Target, a transcriptional regulator from Bacillaceae: MAAATQLKKATFKHVEAELYAYPDTKREINKLRQQIMNGTNDDENVGAGRNSYRTPSRPTEQIATRLMTNKFLRNLEEVAYAIDTVYNSLDPTRQKIIKMRYWSGRQSASWERIAMECNLSERSVYNYRKEIIGAIAEKIGWR

Starting binder, a 73-residue minibinder: SEELEKLINTLARIHVKASMKMLLLANGISPAGLDEDEMRRKTKAALKPMRRFGRGEITYQEAHSEMAEIVNQ

Modelled complex:
Amino acid sequence: MAAATQLKKATFKHVEAELYAYPDTKREINKLRQQIMNGTNDDENVGAGRNSYRTPSRPTEQIATRLMTNKFLRNLEEVAYAIDTVYNSLDPTRQKIIKMRYWSGRQSASWERIAMECNLSERSVYNYRKEIIGAIAEKIGWR
Amino acid sequence: SEELEKLINTLARIHVKASMKMLLLANGISPAGLDEDEMRRKTKAALKPMRRFGRGEITYQEAHSEMAEIVNQ
Repeated sequence: MAAATQLKKATFKHVEAELYAYPDTKREINKLRQQIMNGTNDDENVGAGRNSYRTPSRPTEQIATRLMTNKFLRNLEEVAYAIDTVYNSLDPTRQKIIKMRYWSGRQSASWERIAMECNLSERSVYNYRKEIIGAIAEKIGWR
Repeated sequence: SEELEKLINTLARIHVKASMKMLLLANGISPAGLDEDEMRRKTKAALKPMRRFGRGEITYQEAHSEMAEIVNQ
């Protein structure tokens, strides 16, 4: 029933940080995708039509740029994908826990308030929290 | 190359700025409780492990562990 491997405390907290950050992560992914399509630094010095004799960086530089941007983007996409996949596999009660705690936009609800709103004991809410965090960690491959 | 290093620095800065507040929150530390000099110091220190991740020297999880250690100092 429960996962066979207990998460390190640091890994548990890391996954929680990623859950809190998930909406920002989606925005960061969009920014990085734009940088891949447009170059690394909003290269306005390519002359905006007037200074067109500037050539872009060499193909080797463009490849290295794409590899570095892709590394950061790929990592963020993997984390976001894991969170999204686990979230969408959960029943409505567990989804409500995530939204109230991590994605409330203004203020995260206390675990006590979440328990009341979900008609659960506090112990049950803490167990669901552990299950959710564990599932995300397992999906990413973090121990 | 100089261009690659600039890219790594830019991406690391974007990511650290986006994640520091949430990392503090997950570790039970109020960002409002840190003065600006301490927040700046921790943010700057966190750039090192994130740049190492960008260079492929460590994994993302390893970089985050170092960031969490910095946050808890």

The site was mostly helical. On the target, one stretch ran from Ala10 to Glu28 and another from Glu61 to Val79, with loop residues such as Tyr53 and Trp142 alongside. The binder's first helix reached both stretches, its second lay against target Lys71, Phe72 and Asn75, and its third met target Thr11, His14, Glu18, Asn75 and Trp142.

All structures and outcomes here were computed, and none was measured in a laboratory. Each trial made substitutions in the incumbent, the best binder up to that point, and was judged against it.

## Trial 1

Ala32 to Gly with Tyr60 to Gln was predicted to reduce affinity greatly, and no reliable pose emerged. Binder Ala32, in a loop, had no lasting contact. Tyr60, on helix 3, had rested against target His14, Asn75 and Trp142 and hydrogen-bonded to target Glu18. Losing that ring was a plausible cause, though a more flexible loop could have contributed.

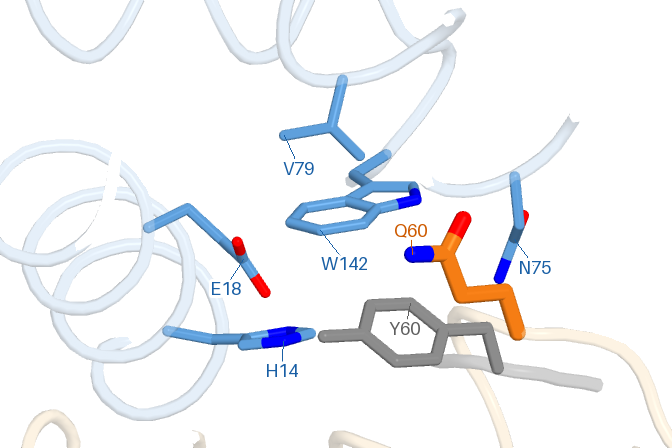
Tyr60 to Gln, with the old side chain gray, the new one orange, and target His14, Glu18, Asn75, Val79 and Trp142 blue. The close-ups each come from a single predicted structure, whose polar contacts are dashed; the description keeps to bonds found in a majority of the models.

## Trial 2

Set against the incumbent, the Lys6 to Glu variant showed superior predicted binding. Neither side chain at this helix 1 position kept contact with the target, so contacts did not explain the gain. Glu6 was carried forward.

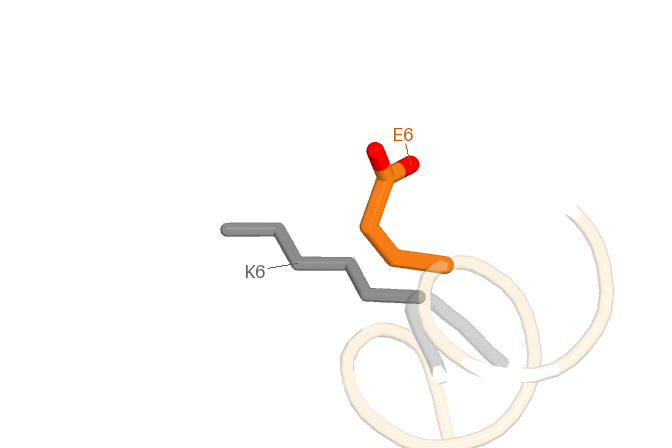
Lys6 to Glu, with no target residue near enough to draw.

## Trial 3

The predicted effect of Leu4 to Val with Ala18 to Phe was much weaker binding. On helix 1, position 4 traded target Met68 for Ala64. Ala18 had only grazed the target, whereas Phe18 pressed against its Ala21, Asp24 and Thr25. Binder Leu7 also left target Met68, and binder His15 lost its hydrogen bond to target Glu28. The bulky ring may have displaced the helix, but neither substitution was tried alone.

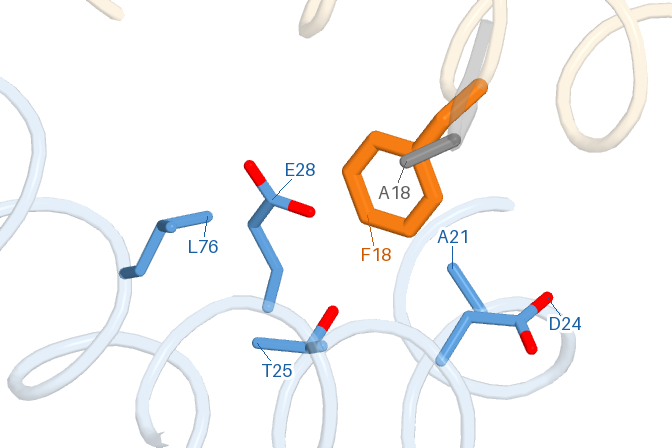
Ala18 to Phe beside target Ala21, Asp24, Thr25, Glu28 and Leu76.

## Trial 4

With Tyr60 to Glu, modelled affinity was sharply lowered, and the binder had no dependable placement. This lone substitution showed that position 60 mattered. Glutamate probably failed to replace the ring's packing against target His14 and Trp142, and it put a negative charge where the hydroxyl could donate a hydrogen bond to target Glu18.

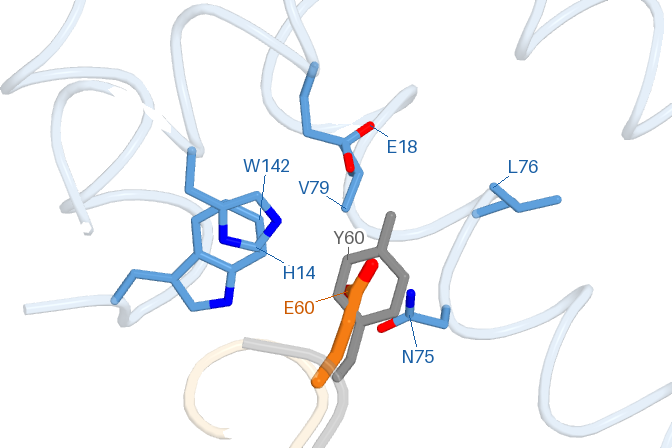
Tyr60 to Glu among target His14, Glu18, Asn75, Leu76, Val79 and Trp142.

## Trial 5

Under Ile8 to Tyr with Tyr60 to Lys, interaction was predicted to be strongly disfavoured. No trustworthy pose remained. Binder Ile8, on helix 1, had lain against target Met68, where tyrosine may have been too large. Lysine could in principle pair with target Glu18, but lacked a flat aromatic face. Either change could have been responsible.

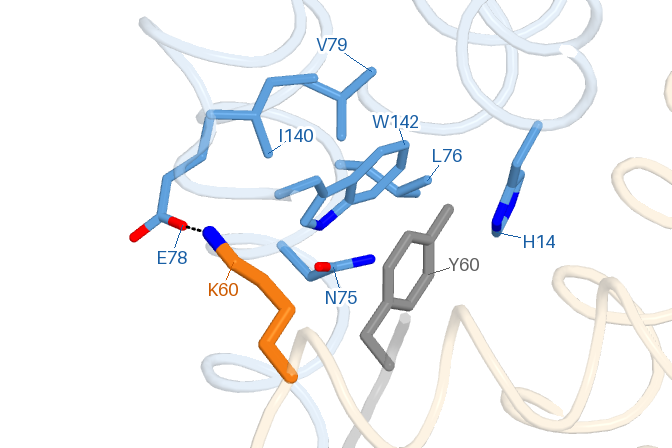
Tyr60 to Lys near target His14, Asn75, Leu76, Glu78, Val79 and Trp142.

## Trial 6

His15 to Phe was predicted to cut affinity severely, leaving the pose uncertain. Binder His15, on helix 1, had hydrogen-bonded to target Glu28. Phenylalanine kept a ring but had no polar atoms to offer the carboxylate, which suggested that this position needed a hydrogen-bond donor.

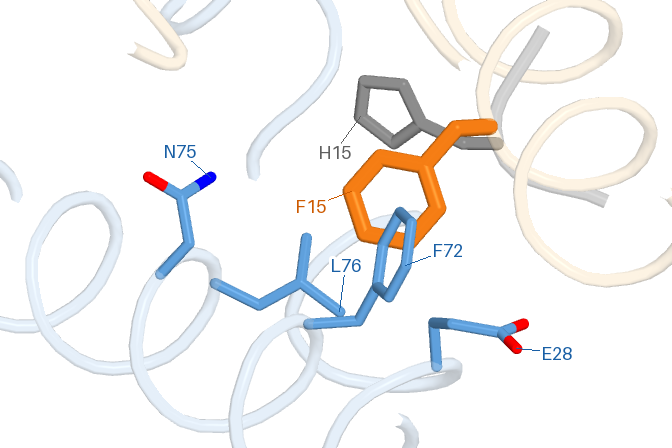
His15 to Phe beside target Glu28, Phe72, Asn75 and Leu76.

## Trial 7

The variant combining Phe53 to Gln and Tyr60 to Lys proved far inferior in computed binding, without a convincing pose. Binder Phe53, on helix 2, had covered target Lys71, Phe72 and Asn75. Two aromatic contacts were removed together, so the separate value of Phe53 stayed unknown.

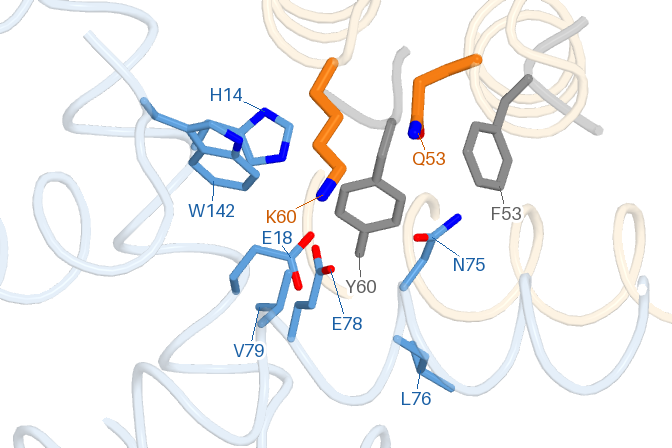
Phe53 to Gln and Tyr60 to Lys, with target His14, Glu18, Asn75, Leu76, Glu78, Val79 and Trp142.

## Trial 8

The expected effect of Ile14 to His with Tyr60 to Leu was far weaker binding. The complex could not be modelled with confidence. Binder Ile14, on helix 1, had leaned on target Glu28. Leucine kept position 60 hydrophobic but lacked tyrosine's reach and hydroxyl, a possible cause that could not be separated from the change at 14.

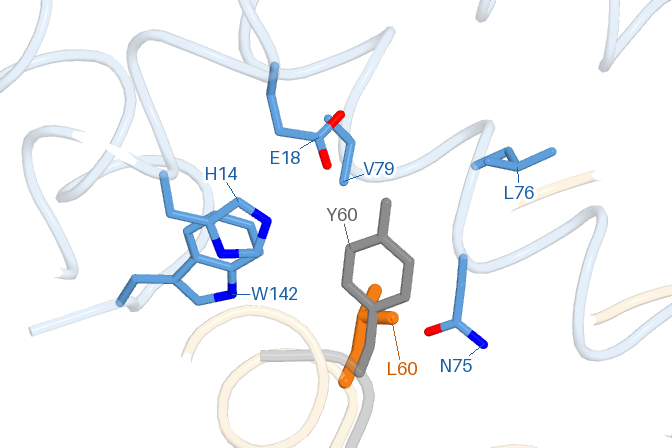
Tyr60 to Leu among target His14, Glu18, Asn75, Leu76, Val79 and Trp142.

## Trial 9

With Glu3 to Asp, predicted affinity was lowered. Both acids, near the start of helix 1, sat close to the like charge of target Glu61. The shorter side chain left that repulsion in place, and aspartate's poorer helix propensity may have accounted for the loss.

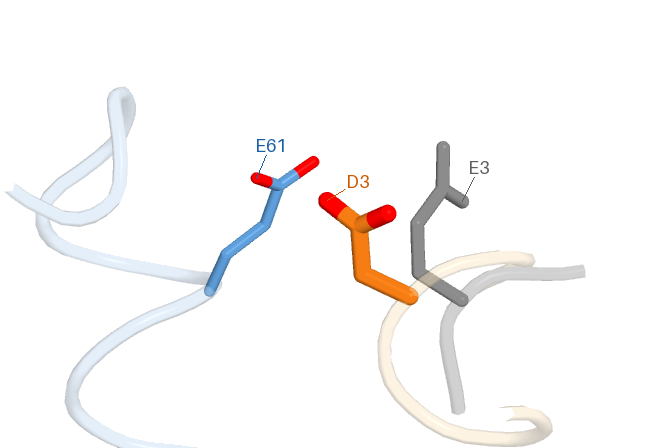
Glu3 to Asp near target Glu61.

## Trial 10

Under Met22 to Gln, the modelled interaction was favoured. Glutamine, on helix 1, retained methionine's packing against target Tyr20 and Ala21 and added a hydrogen bond to target Asp24. Binder Gln61 also regained its bond to target Thr11. A similarly long side chain with a polar tip apparently suited this partly acidic patch, and Gln22 joined the incumbent.

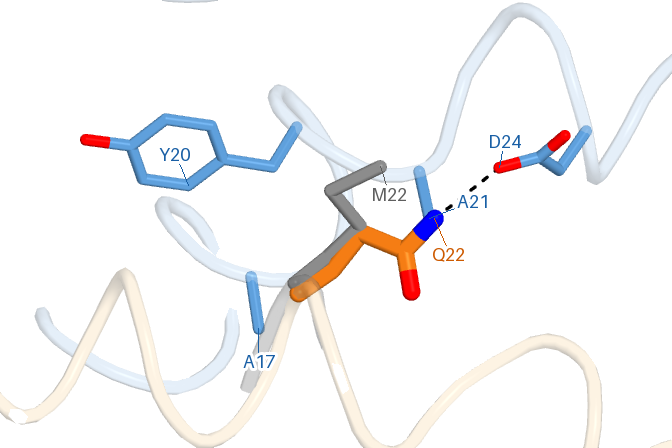
Met22 to Gln beside target Ala17, Tyr20, Ala21 and Asp24.

## Trial 11

Leu7 to Ile with Ala12 to Glu was predicted to reduce affinity substantially. The pose shifted. On helix 1, position 7 left target Thr65 and Met68 for Leu32, while Glu12 lay against target Phe72, which alanine had scarcely reached. Binder Leu4 and Ile8 lost target Met68 too. Branching at 7, or a charge against a hydrophobic ring at 12, could have driven the move.

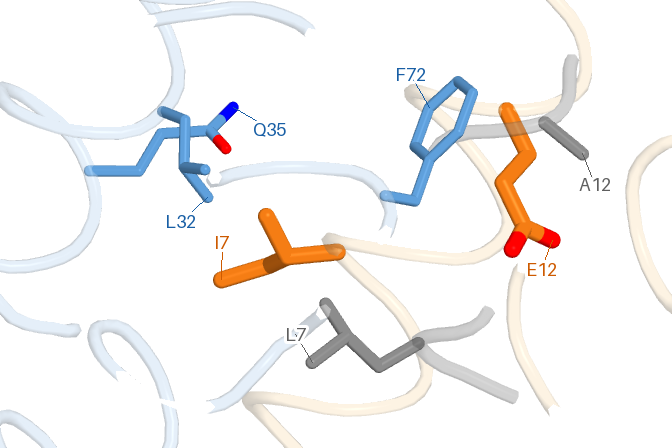
Leu7 to Ile and Ala12 to Glu, with the earlier binder overlaid on the variant's pose, near target Leu32, Gln35 and Phe72.

## Trial 12

Against the incumbent, Gln22 to Leu with Gln61 to Leu gave markedly inferior predicted binding and no credible pose. Binder Gln22 had bonded to target Asp24, while Gln61, on helix 3, had bonded to target Thr11 and touched Trp142. Leucine's side chain could make neither hydrogen bond, though the two losses could not be weighed separately.

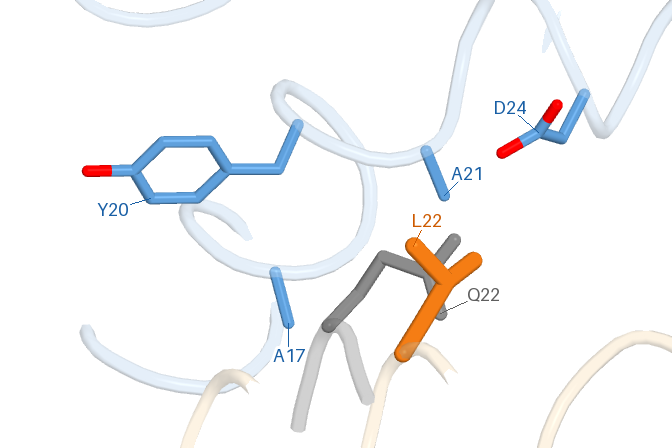
Gln22 to Leu beside target Ala17, Tyr20, Ala21 and Asp24.

## Trial 13

The computed result of Leu11 to Val with Gln61 to Asn was much weaker binding, with the placement unresolved. Binder Leu11, on helix 1, had sat against target Met68 and Phe72. Both substitutions kept the chemistry but removed a carbon, so either side chain may have fallen short of its partners.

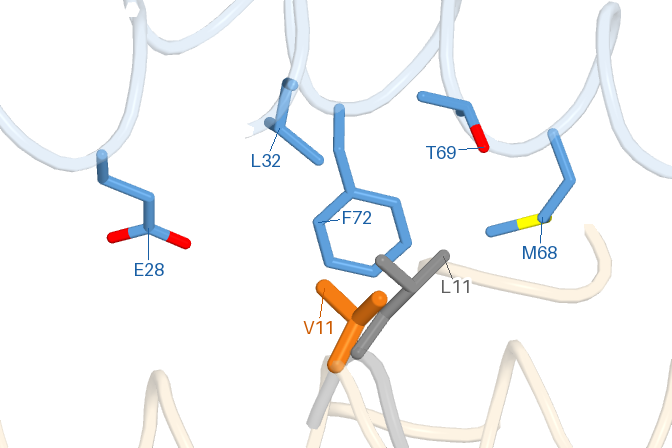
Leu11 to Val near target Glu28, Leu32, Met68, Thr69 and Phe72.

## Trial 14

With Gln22 to Ile, computed affinity dropped steeply. Isoleucine contacted target Ala17, Glu18 and Ala21, giving up Tyr20 and the bond to Asp24. Binder Tyr60 also lost target His14. Since methionine had been tolerated without that bond, the branched shape probably mattered as well as the missing amide.

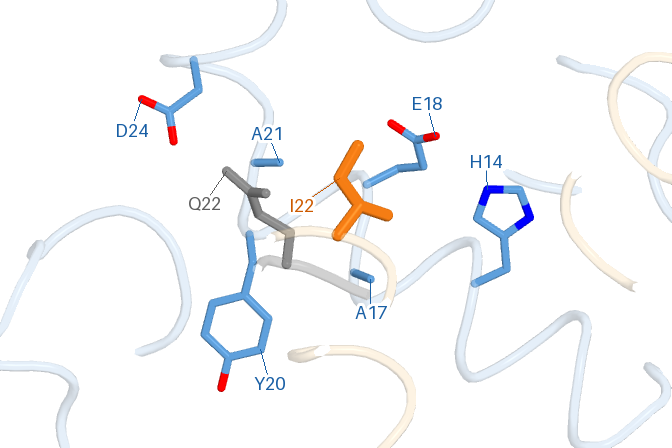
Gln22 to Ile among target His14, Ala17, Glu18, Tyr20, Ala21 and Asp24.

## Trial 15

Under Leu4 to Ile with Gly54 to Phe, interaction was predicted to be favoured. Position 4 moved from target Met68 to Glu61, and binder Ser1 gained a hydrogen bond to that glutamate. On helix 2, Phe54 packed against target Met68 and Phe72, which glycine had only brushed. The ring plausibly filled a hydrophobic gap, although this trial alone could not divide the credit. Both substitutions were kept.

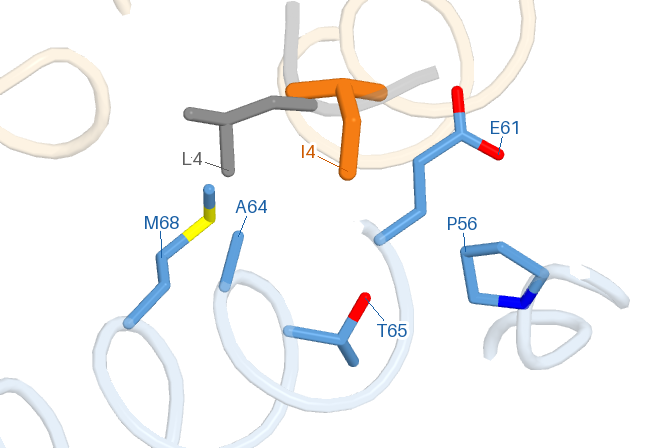
Leu4 to Ile near target Pro56, Glu61, Ala64, Thr65 and Met68.

## Trial 16

Phe54 to Gly with Tyr60 to Gln was predicted to diminish affinity greatly, and gave no reliable pose. The pair removed one ring from target Met68 and Phe72 and another from the pocket around target His14, Glu18 and Trp142, presumably loosening both areas at once.

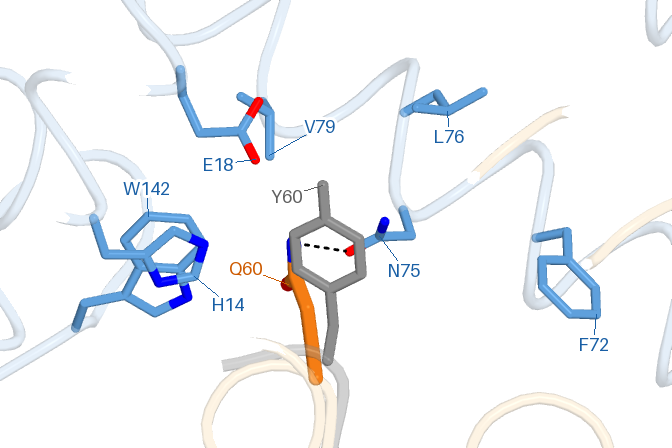
Tyr60 to Gln among target His14, Glu18, Phe72, Asn75, Leu76, Val79 and Trp142.

## Trial 17

The Phe54 to Gly variant was far inferior to the incumbent in modelled binding. Glycine again only skimmed target Met68, Lys71 and Phe72. Binder Leu11 and Met50 picked up target Phe72, evidently without compensating. Because Ile4 remained, this isolated Phe54 as a major contributor, probably through hydrophobic packing and perhaps a steadier helix.

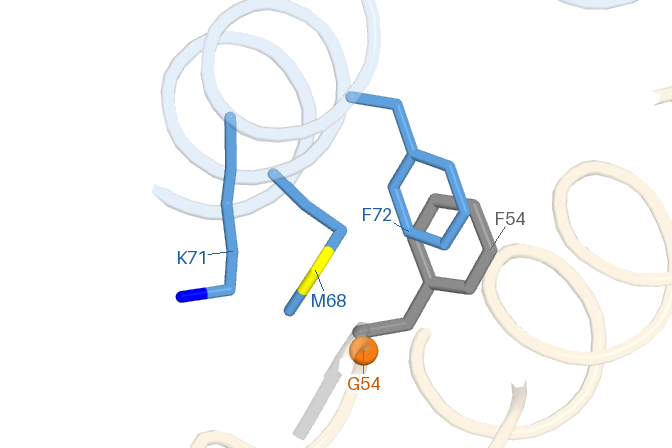
Phe54 to Gly beside target Met68, Lys71 and Phe72.

## Trial 18

The expected effect of Ile29 to Glu with Tyr60 to Gln was much weaker binding, and no pose could be trusted. Binder Ile29, in a loop, had no persistent target contact. Losing Tyr60's packing and its bond to target Glu18 was the likelier cause, though an effect on the binder's fold was not excluded.

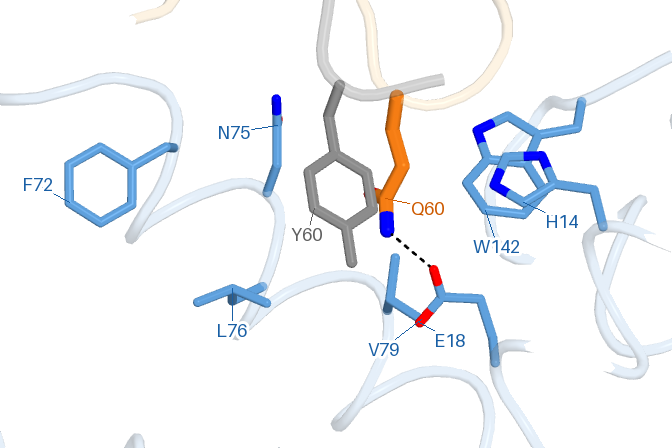
Tyr60 to Gln near target His14, Glu18, Phe72, Asn75, Leu76, Val79 and Trp142.

## Trial 19

With Ser65 to Gly, predicted affinity was neither appreciably raised nor lowered. Serine, on helix 3, had just grazed target Ala10, and glycine made no steady contact, so this edge position seemed to contribute little. The incumbent kept Ser65.

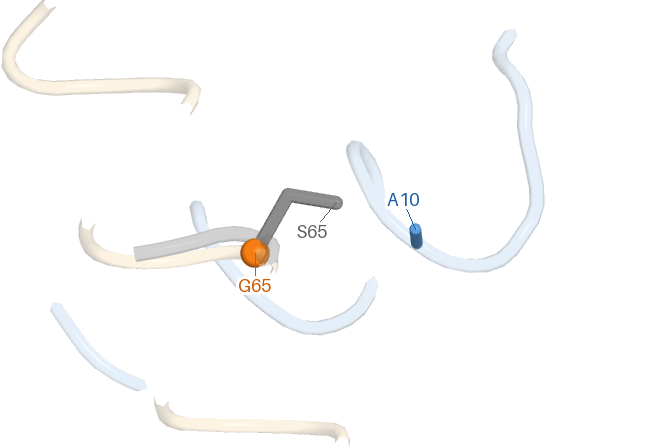
Ser65 to Gly near target Ala10.

## The design and the target

The best design came from trial 15 and carried Leu4 to Ile, Lys6 to Glu, Met22 to Gln and Gly54 to Phe. Its predicted binding was far better than the starting binder's, and its interface was modelled with confidence.

Final binder: SEEIEELINTLARIHVKASMKQLLLANGISPAGLDEDEMRRKTKAALKPMRRFFRGEITYQEAHSEMAEIVNQ

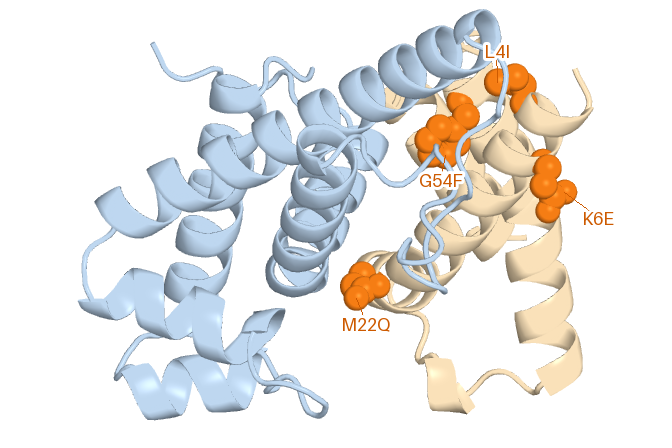
The whole final complex, with the target pale blue, the binder pale orange and the side chains that differ from the start as orange spheres.

The predictions favoured hydrophobic cover over target Met68 and Phe72. Phenylalanine at binder position 54 had the clearest support. Leu7, Ile8, Leu11 and Phe53 shared that patch, but were only changed in pairs with other positions.

They also favoured hydrogen-bond donors facing the target's acids: binder Tyr60 for Glu18, His15 for Glu28, and the long, unbranched Gln22 for Asp24. Tyr60 also packed against target His14 and Trp142, and every variant lacking it lost its pose, although only glutamate was tried alone. Binder Gln61, bonded to target Thr11, appeared worth keeping on less direct evidence, and Glu6 helped for reasons the contacts did not reveal.

The changes to avoid, by these predictions, were replacing Tyr60 or placing phenylalanine at 15, isoleucine at 22, glycine at 54 or aspartate at 3. Bulk at 18 and charge at 12 remained suspect, as each had accompanied another substitution in a large predicted loss.